A helical leucine lay at the heart of the site on the target, a co-chaperone DjlA N-terminal domain-containing protein from Betaproteobacteria, and two loops of the starting nanobody converged on it. All structures and binding effects described here were predicted by computer, and none was measured at the bench.

The target sequence was: MMRPYPPNSAEAIARLLAMFLVTDGEMDHHEIEALEELNAYEVLGLGRKQFMDVLISYCDDISDEADEQDGTIHLIDKQRIDNLLTDVTDRSRRILACALAIDVTKSDGQISDPEMALLRYMMDSWEITLEDIENEFVRQ

The starting nanobody was: QVQLVESGGGLVRTGGSLRLSCAASGSDLVFYILKWYRQAPGLQREWIATIYPLGPAEYASSVEGRFTGSRENEETVYLYLNNLEPEDTAVYYCEVTHVFTKKTYWGQGTQVTVSS

Residues are numbered sequentially along each chain, not by an antibody scheme. The central leucine, Leu96, belonged to a nonpolar patch of the target bordered by charged residues such as Glu42, Arg93 and Glu136. Each variant was made from, and compared with, the best design up to that point, called the parent.

The first variant combined Pro53Asn and Pro56Leu in the binder's CDR2, where Pro53 had rested on the target's Val43, and Pro56 on Ala10 and Gly45. It underperformed the parent in silico. Asn53 kept the Val43 contact and hydrogen-bonded to its backbone, but Leu56 lacked the contact with Ala10, and the binder's Leu54 left the target's Ile13. The lost nonpolar packing may have outweighed the new bond, although neither swap could be blamed separately.

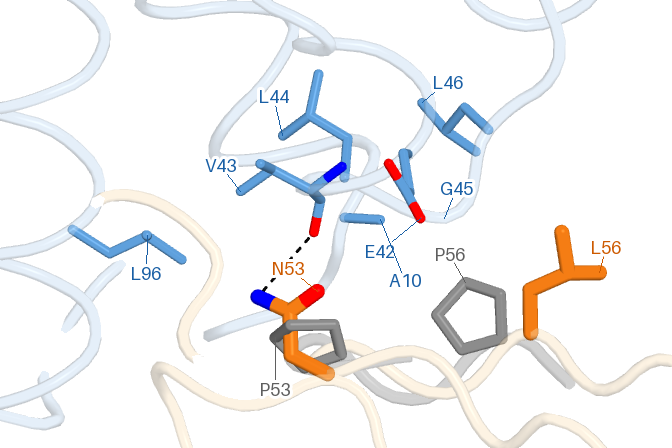
Pro53Asn and Pro56Leu near the target's Ala10, Val43 and Gly45, with old side chains in gray, new ones in orange and target residues in blue. In every panel, a dashed line is a polar contact in that particular model; the text follows the consensus of the predictions, so the two can differ.

Leu54Arg came next, together with Pro56Thr at the Ala10 and Gly45 contact. Leu54 had nestled among the target's Ala10, Ile13, Leu44, Arg93 and Leu96. This variant was expected to be a much weaker binder, and it could not be placed reliably on the target. A likely cause was the positive charge pushed into a largely nonpolar pocket beside Arg93, though the threonine may have contributed.

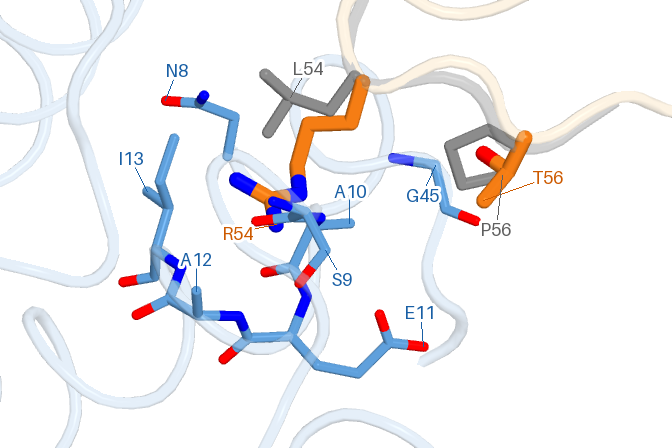
Leu54Arg and Pro56Thr, laid onto the parent's pose, near the target's Ala10, Ile13 and Gly45.

Pro56Ser altered only the proline lying against Ala10 and Gly45, and performed about as well as the parent in silico. Ser56 hydrogen-bonded to the backbone of Gly45, while the binder's Leu54 lost touch with the target's Leu96. Gains and losses apparently cancelled, suggesting that the proline ring was dispensable. The swap was not kept.

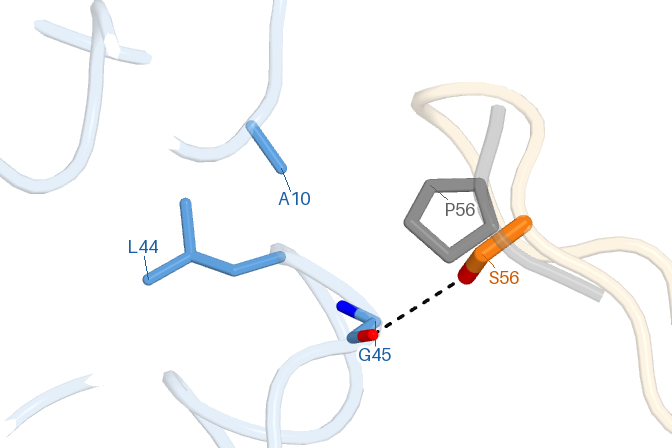
Pro56Ser beside the target's Ala10, Leu44 and Gly45.

In CDR3, Phe100Ile replaced a ring that had lain against the target's Leu96, Ala99, Glu136 and Phe137. The variant underperformed by a wide margin in silico and yielded no dependable complex. Isoleucine is also hydrophobic, so shape was probably at issue: a short, branched side chain cannot cover the same surface as a flat ring.

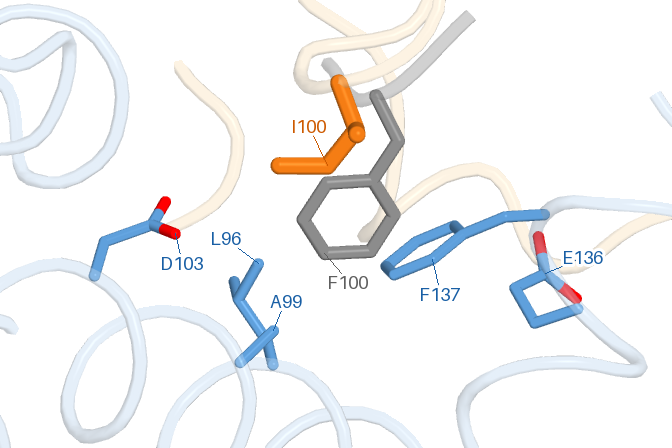
Phe100Ile among the target's Leu96, Ala99, Glu136 and Phe137.

Phe31His in CDR1 was paired with Val99Thr in CDR3. Phe31 had contacted the target's Ser92, Ile95 and Glu136, and Val99 had contacted Val43. A far weaker binder was expected, and its position on the target was uncertain. Both swaps put polar atoms against nonpolar surface, where shedding water is costly, and either could have been responsible.

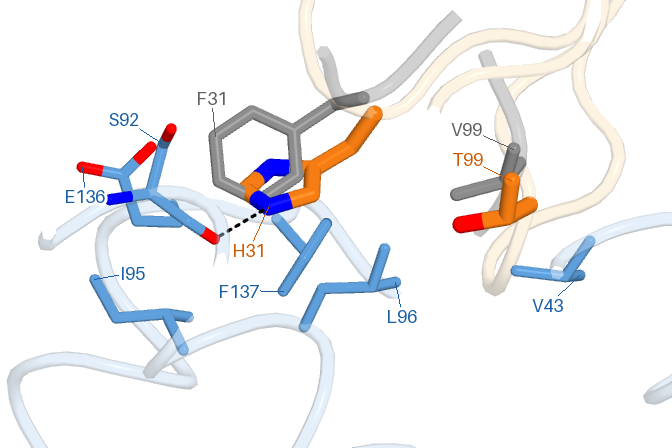
Phe31His and Val99Thr with the target's Val43, Ser92, Ile95 and Glu136.

Another variant joined Gly26Glu, at a CDR1 position with no lasting target contact, to Phe100Met, at the ring spanning Leu96, Ala99, Glu136 and Phe137. It underperformed in silico. Met100 held on to Ala99 and Phe137 but gave up Leu96 and Glu136, and new backbone hydrogen bonds from CDR2 to the target's Val43 and Leu44 did not make up the difference. Like isoleucine, methionine seemed to cover too little of the ring's footprint, although an effect of Glu26 could not be excluded.

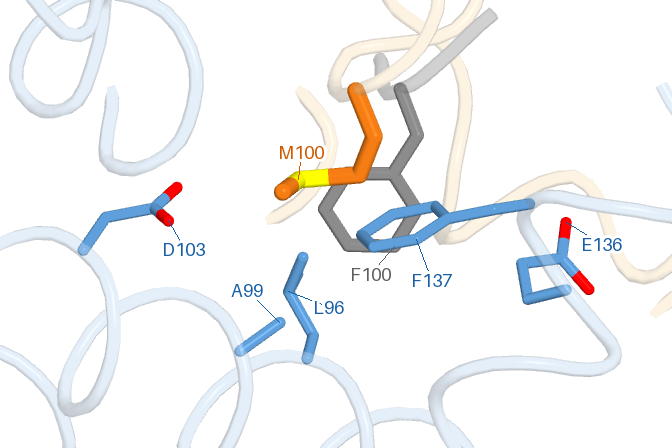
Phe100Met among the target's Leu96, Ala99, Glu136 and Phe137.

Ile33Tyr enlarged a CDR1 residue that had leaned on the target's Glu42. The result was expected to be a weaker binder. Tyr33 still touched Glu42 and also reached Val43, so the contacts did not explain the decline; the ring may simply have been too bulky.

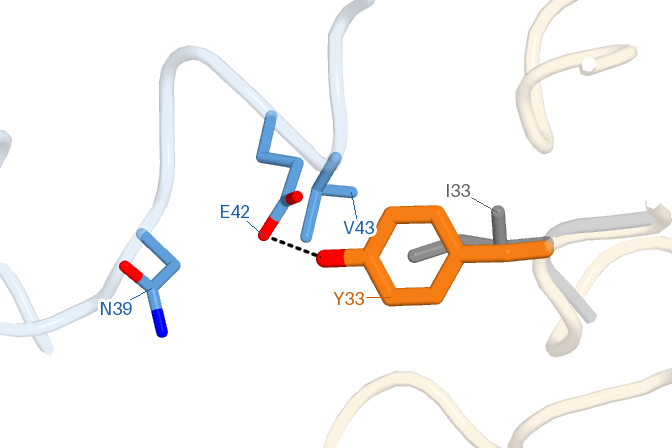
Ile33Tyr beside the target's Asn39, Glu42 and Val43.

Leu54Phe, in the pocket lined by the target's Ile13, Leu44 and Leu96, was tested with Thr97Arg, at a CDR3 position that had made no consistent contact. The pair outperformed the starting design in silico and became the new parent. Phe54 retained most of the leucine's partners, losing Ala10 but adding Asn8 and Val43, and Arg97 formed a salt bridge with the target's Glu42. Within CDR2, Pro53 gained contacts with Arg93 and Leu96, Gly55 made a backbone hydrogen bond with Asn8, and Pro56 came away from the target. A fuller pocket and a complementary charge were both plausible benefits, but their shares could not be separated.

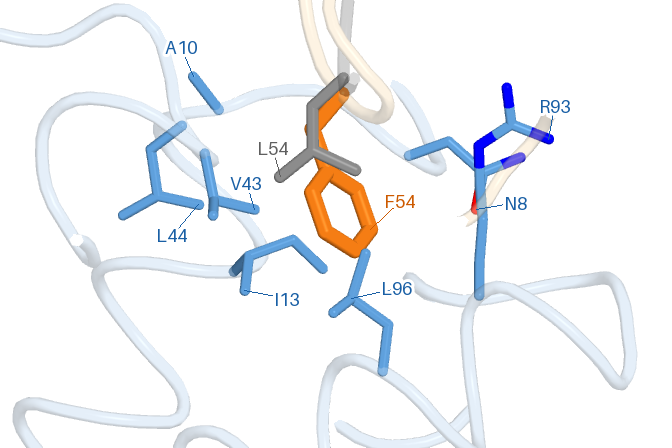
Leu54Phe surrounded by the target's Asn8, Ile13, Val43, Leu44, Arg93 and Leu96.

On this parent, Ile33Val shortened the side chain next to the target's Glu42, while Phe54Tyr added a hydroxyl to the ring in the Ile13 pocket. In silico the variant underperformed severely, with no trustworthy binding arrangement. The pocket may have offered neither room nor a partner for the hydroxyl, though reduced packing at position 33 could also have mattered.

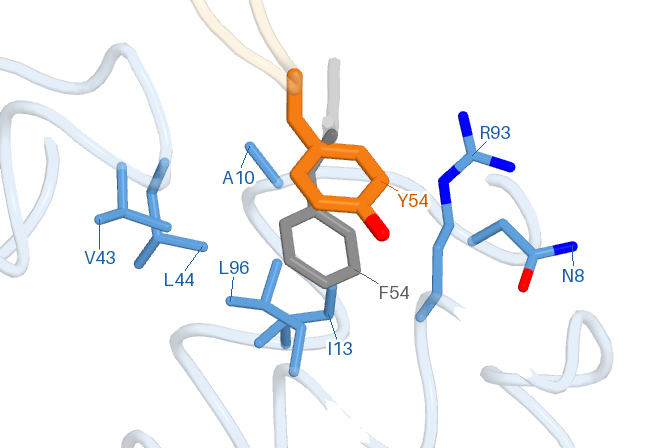
Phe54Tyr with the target's Ile13, Leu44, Arg93 and Leu96.

Asp28Asn neutralized a CDR1 residue that hydrogen-bonded to the target's Ser92. This variant was expected to be a stronger binder, and the swap was carried forward. Asn28 preserved the bond, and the binder's framework residue Glu74 also reached Ser92, albeit close to the target's similarly charged Asp90. Shedding a negative charge may have suited a site with several acidic residues. Asp28 had already moved away from Asp90 in the parent, however, so the contacts gave no clear explanation.

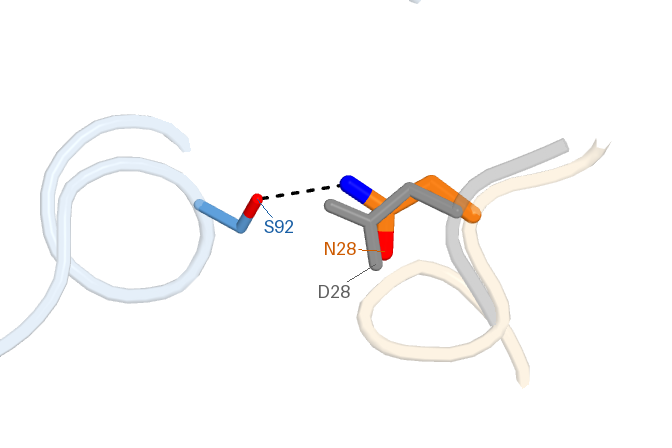
Asp28Asn beside the target's Ser92.

Val99Ile and Thr101Lys were then introduced in CDR3. In the parent, Val99 touched the target's Val43 and made a backbone hydrogen bond to Asn39, while Thr101 lay against Gln140. The combination underperformed in silico. Ile99 reached Leu96 and Lys101 bonded to the backbone of Asn135 and Val138, but the binder's Lys102 lost its salt bridge with the target's Glu42. The larger side chains may have shifted the loop, trading a useful charge pair for less valuable contacts.

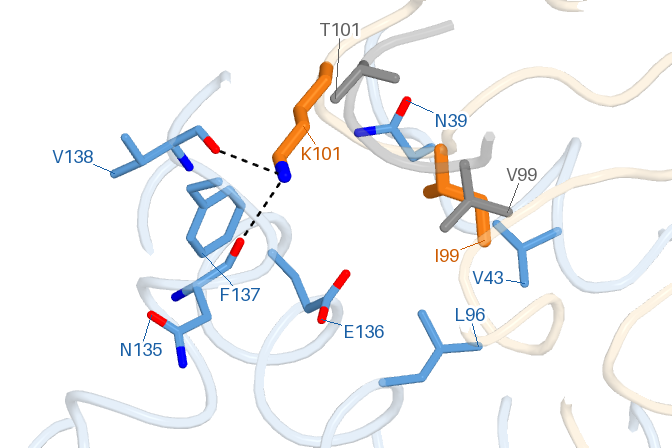
Val99Ile and Thr101Lys near the target's Asn39, Val43, Leu96, Asn135 and Val138.

Ile33Glu put an acid where the binder's isoleucine had met the target's Glu42. The expectation was a much weaker binder. Glu33 only grazed Glu42, and the binder's Val99 and Lys102 lost their hydrogen bonds to the target's Asn39. Repulsion between the carboxylates was the likeliest reason, and it appeared to unsettle neighbouring CDR3 as well.

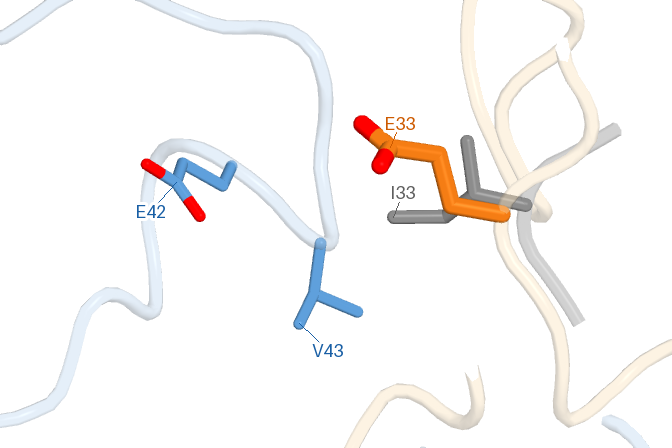
Ile33Glu beside the target's Glu42 and Val43.

Pro53Leu replaced a CDR2 proline that by then sat against the target's Val43 and Leu96, with a backbone hydrogen bond to Arg93. It underperformed the parent in silico. Leu53 kept the bond but neither packing contact, and in CDR1, Asn28 and Val30 lost their respective holds on the target's Ser92 and Arg93. The compact, rigid ring probably fitted this surface and helped shape the loop, which would also agree with the earlier asparagine result.

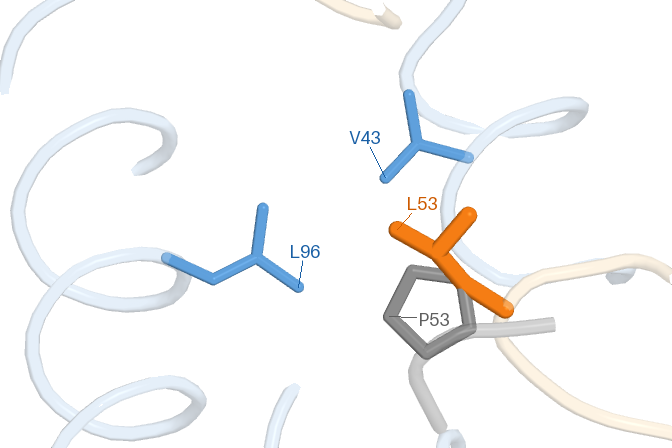
Pro53Leu with the target's Val43 and Leu96.

Phe31Lys exchanged the CDR1 ring covering the target's Ser92, Ile95, Leu96 and Glu136 for a flexible, positively charged chain. This variant was expected to bind far more weakly. Lys31 touched only Glu136, without forming a salt bridge. A nearby opposite charge was apparently no substitute for packing against Ile95 and Leu96.

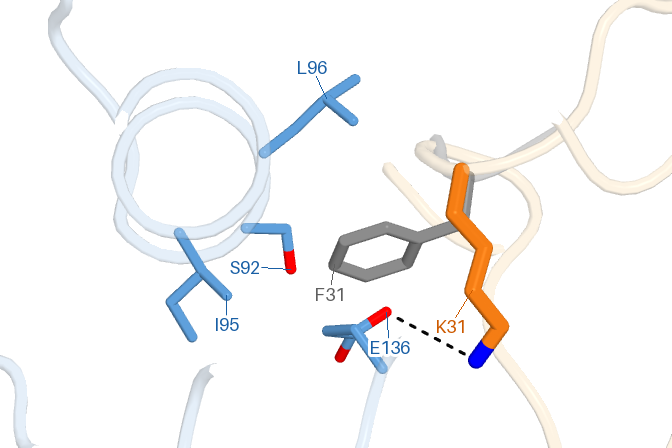
Phe31Lys near the target's Ser92, Ile95, Leu96 and Glu136.

The same ring was changed by Phe31Leu, this time alongside Gly55Lys at the CDR2 glycine whose backbone bonded to the target's Asn8. The variant underperformed greatly in silico, and no reliable placement emerged. Leucine may have been too small to replace the ring, or lysine may have hindered a backbone conformation that glycine adopts easily.

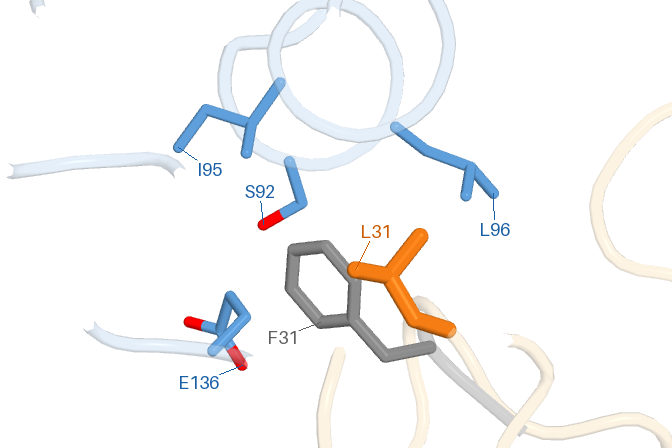
Phe31Leu, laid onto the parent's pose, with the target's Ser92, Ile95, Leu96 and Glu136.

Pro56Val and Glu58Lys were combined in CDR2, where Pro56 no longer made a stable contact and Glu58 only brushed the target's Gly45. Together they outperformed the parent in silico, and both were kept. Val56 settled against Gly45, Lys58 hydrogen-bonded to its backbone, and the binder's Phe54 gained packing and a backbone hydrogen bond with the target's Ala10. Lysine can donate a hydrogen bond to a backbone carbonyl, as glutamate cannot, and valine may have let the loop seat more closely. Neither swap was tested alone.

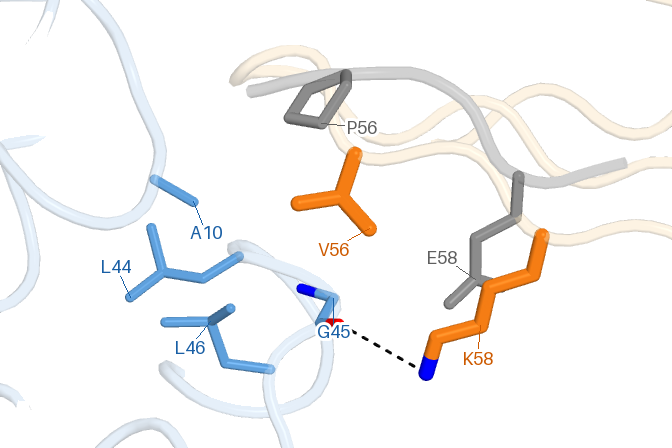
Pro56Val and Glu58Lys near the target's Ala10, Leu44, Gly45 and Leu46.

That variant was the best design overall. It carried Asp28Asn, Leu54Phe, Pro56Val, Glu58Lys and Thr97Arg, had a confidently modelled interface, and was expected to be a far stronger binder than the starting nanobody.

Its sequence was: QVQLVESGGGLVRTGGSLRLSCAASGSNLVFYILKWYRQAPGLQREWIATIYPFGVAKYASSVEGRFTGSRENEETVYLYLNNLEPEDTAVYYCEVRHVFTKKTYWGQGTQVTVSS

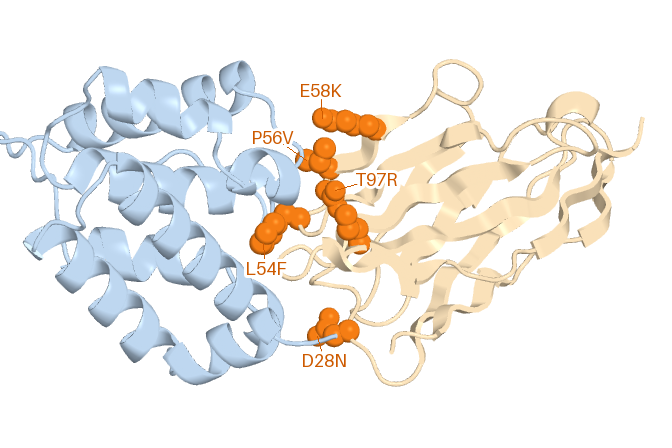
The final complex, with the target in pale blue, the binder in pale orange and side chains that differ from the start as orange spheres.

Taken together, the predictions favored a binder with phenylalanines at positions 31, 54 and 100, one from each CDR, gathered around the target's Leu96. Proline at 53 and isoleucine at 33 supported this core, whereas position 56 accepted serine or valine. At the rim, the favored designs had a neutral hydrogen-bonding residue at 28 facing the target's Ser92, lysine at 58 facing the backbone of Gly45, and positive side chains at 97 and 102 facing Glu42. The predictions disfavored variants that replaced the phenylalanines with aliphatic, polar or charged residues, placed an acid or a bulky ring at 33, or gained CDR3 contacts at the expense of a salt bridge to Glu42.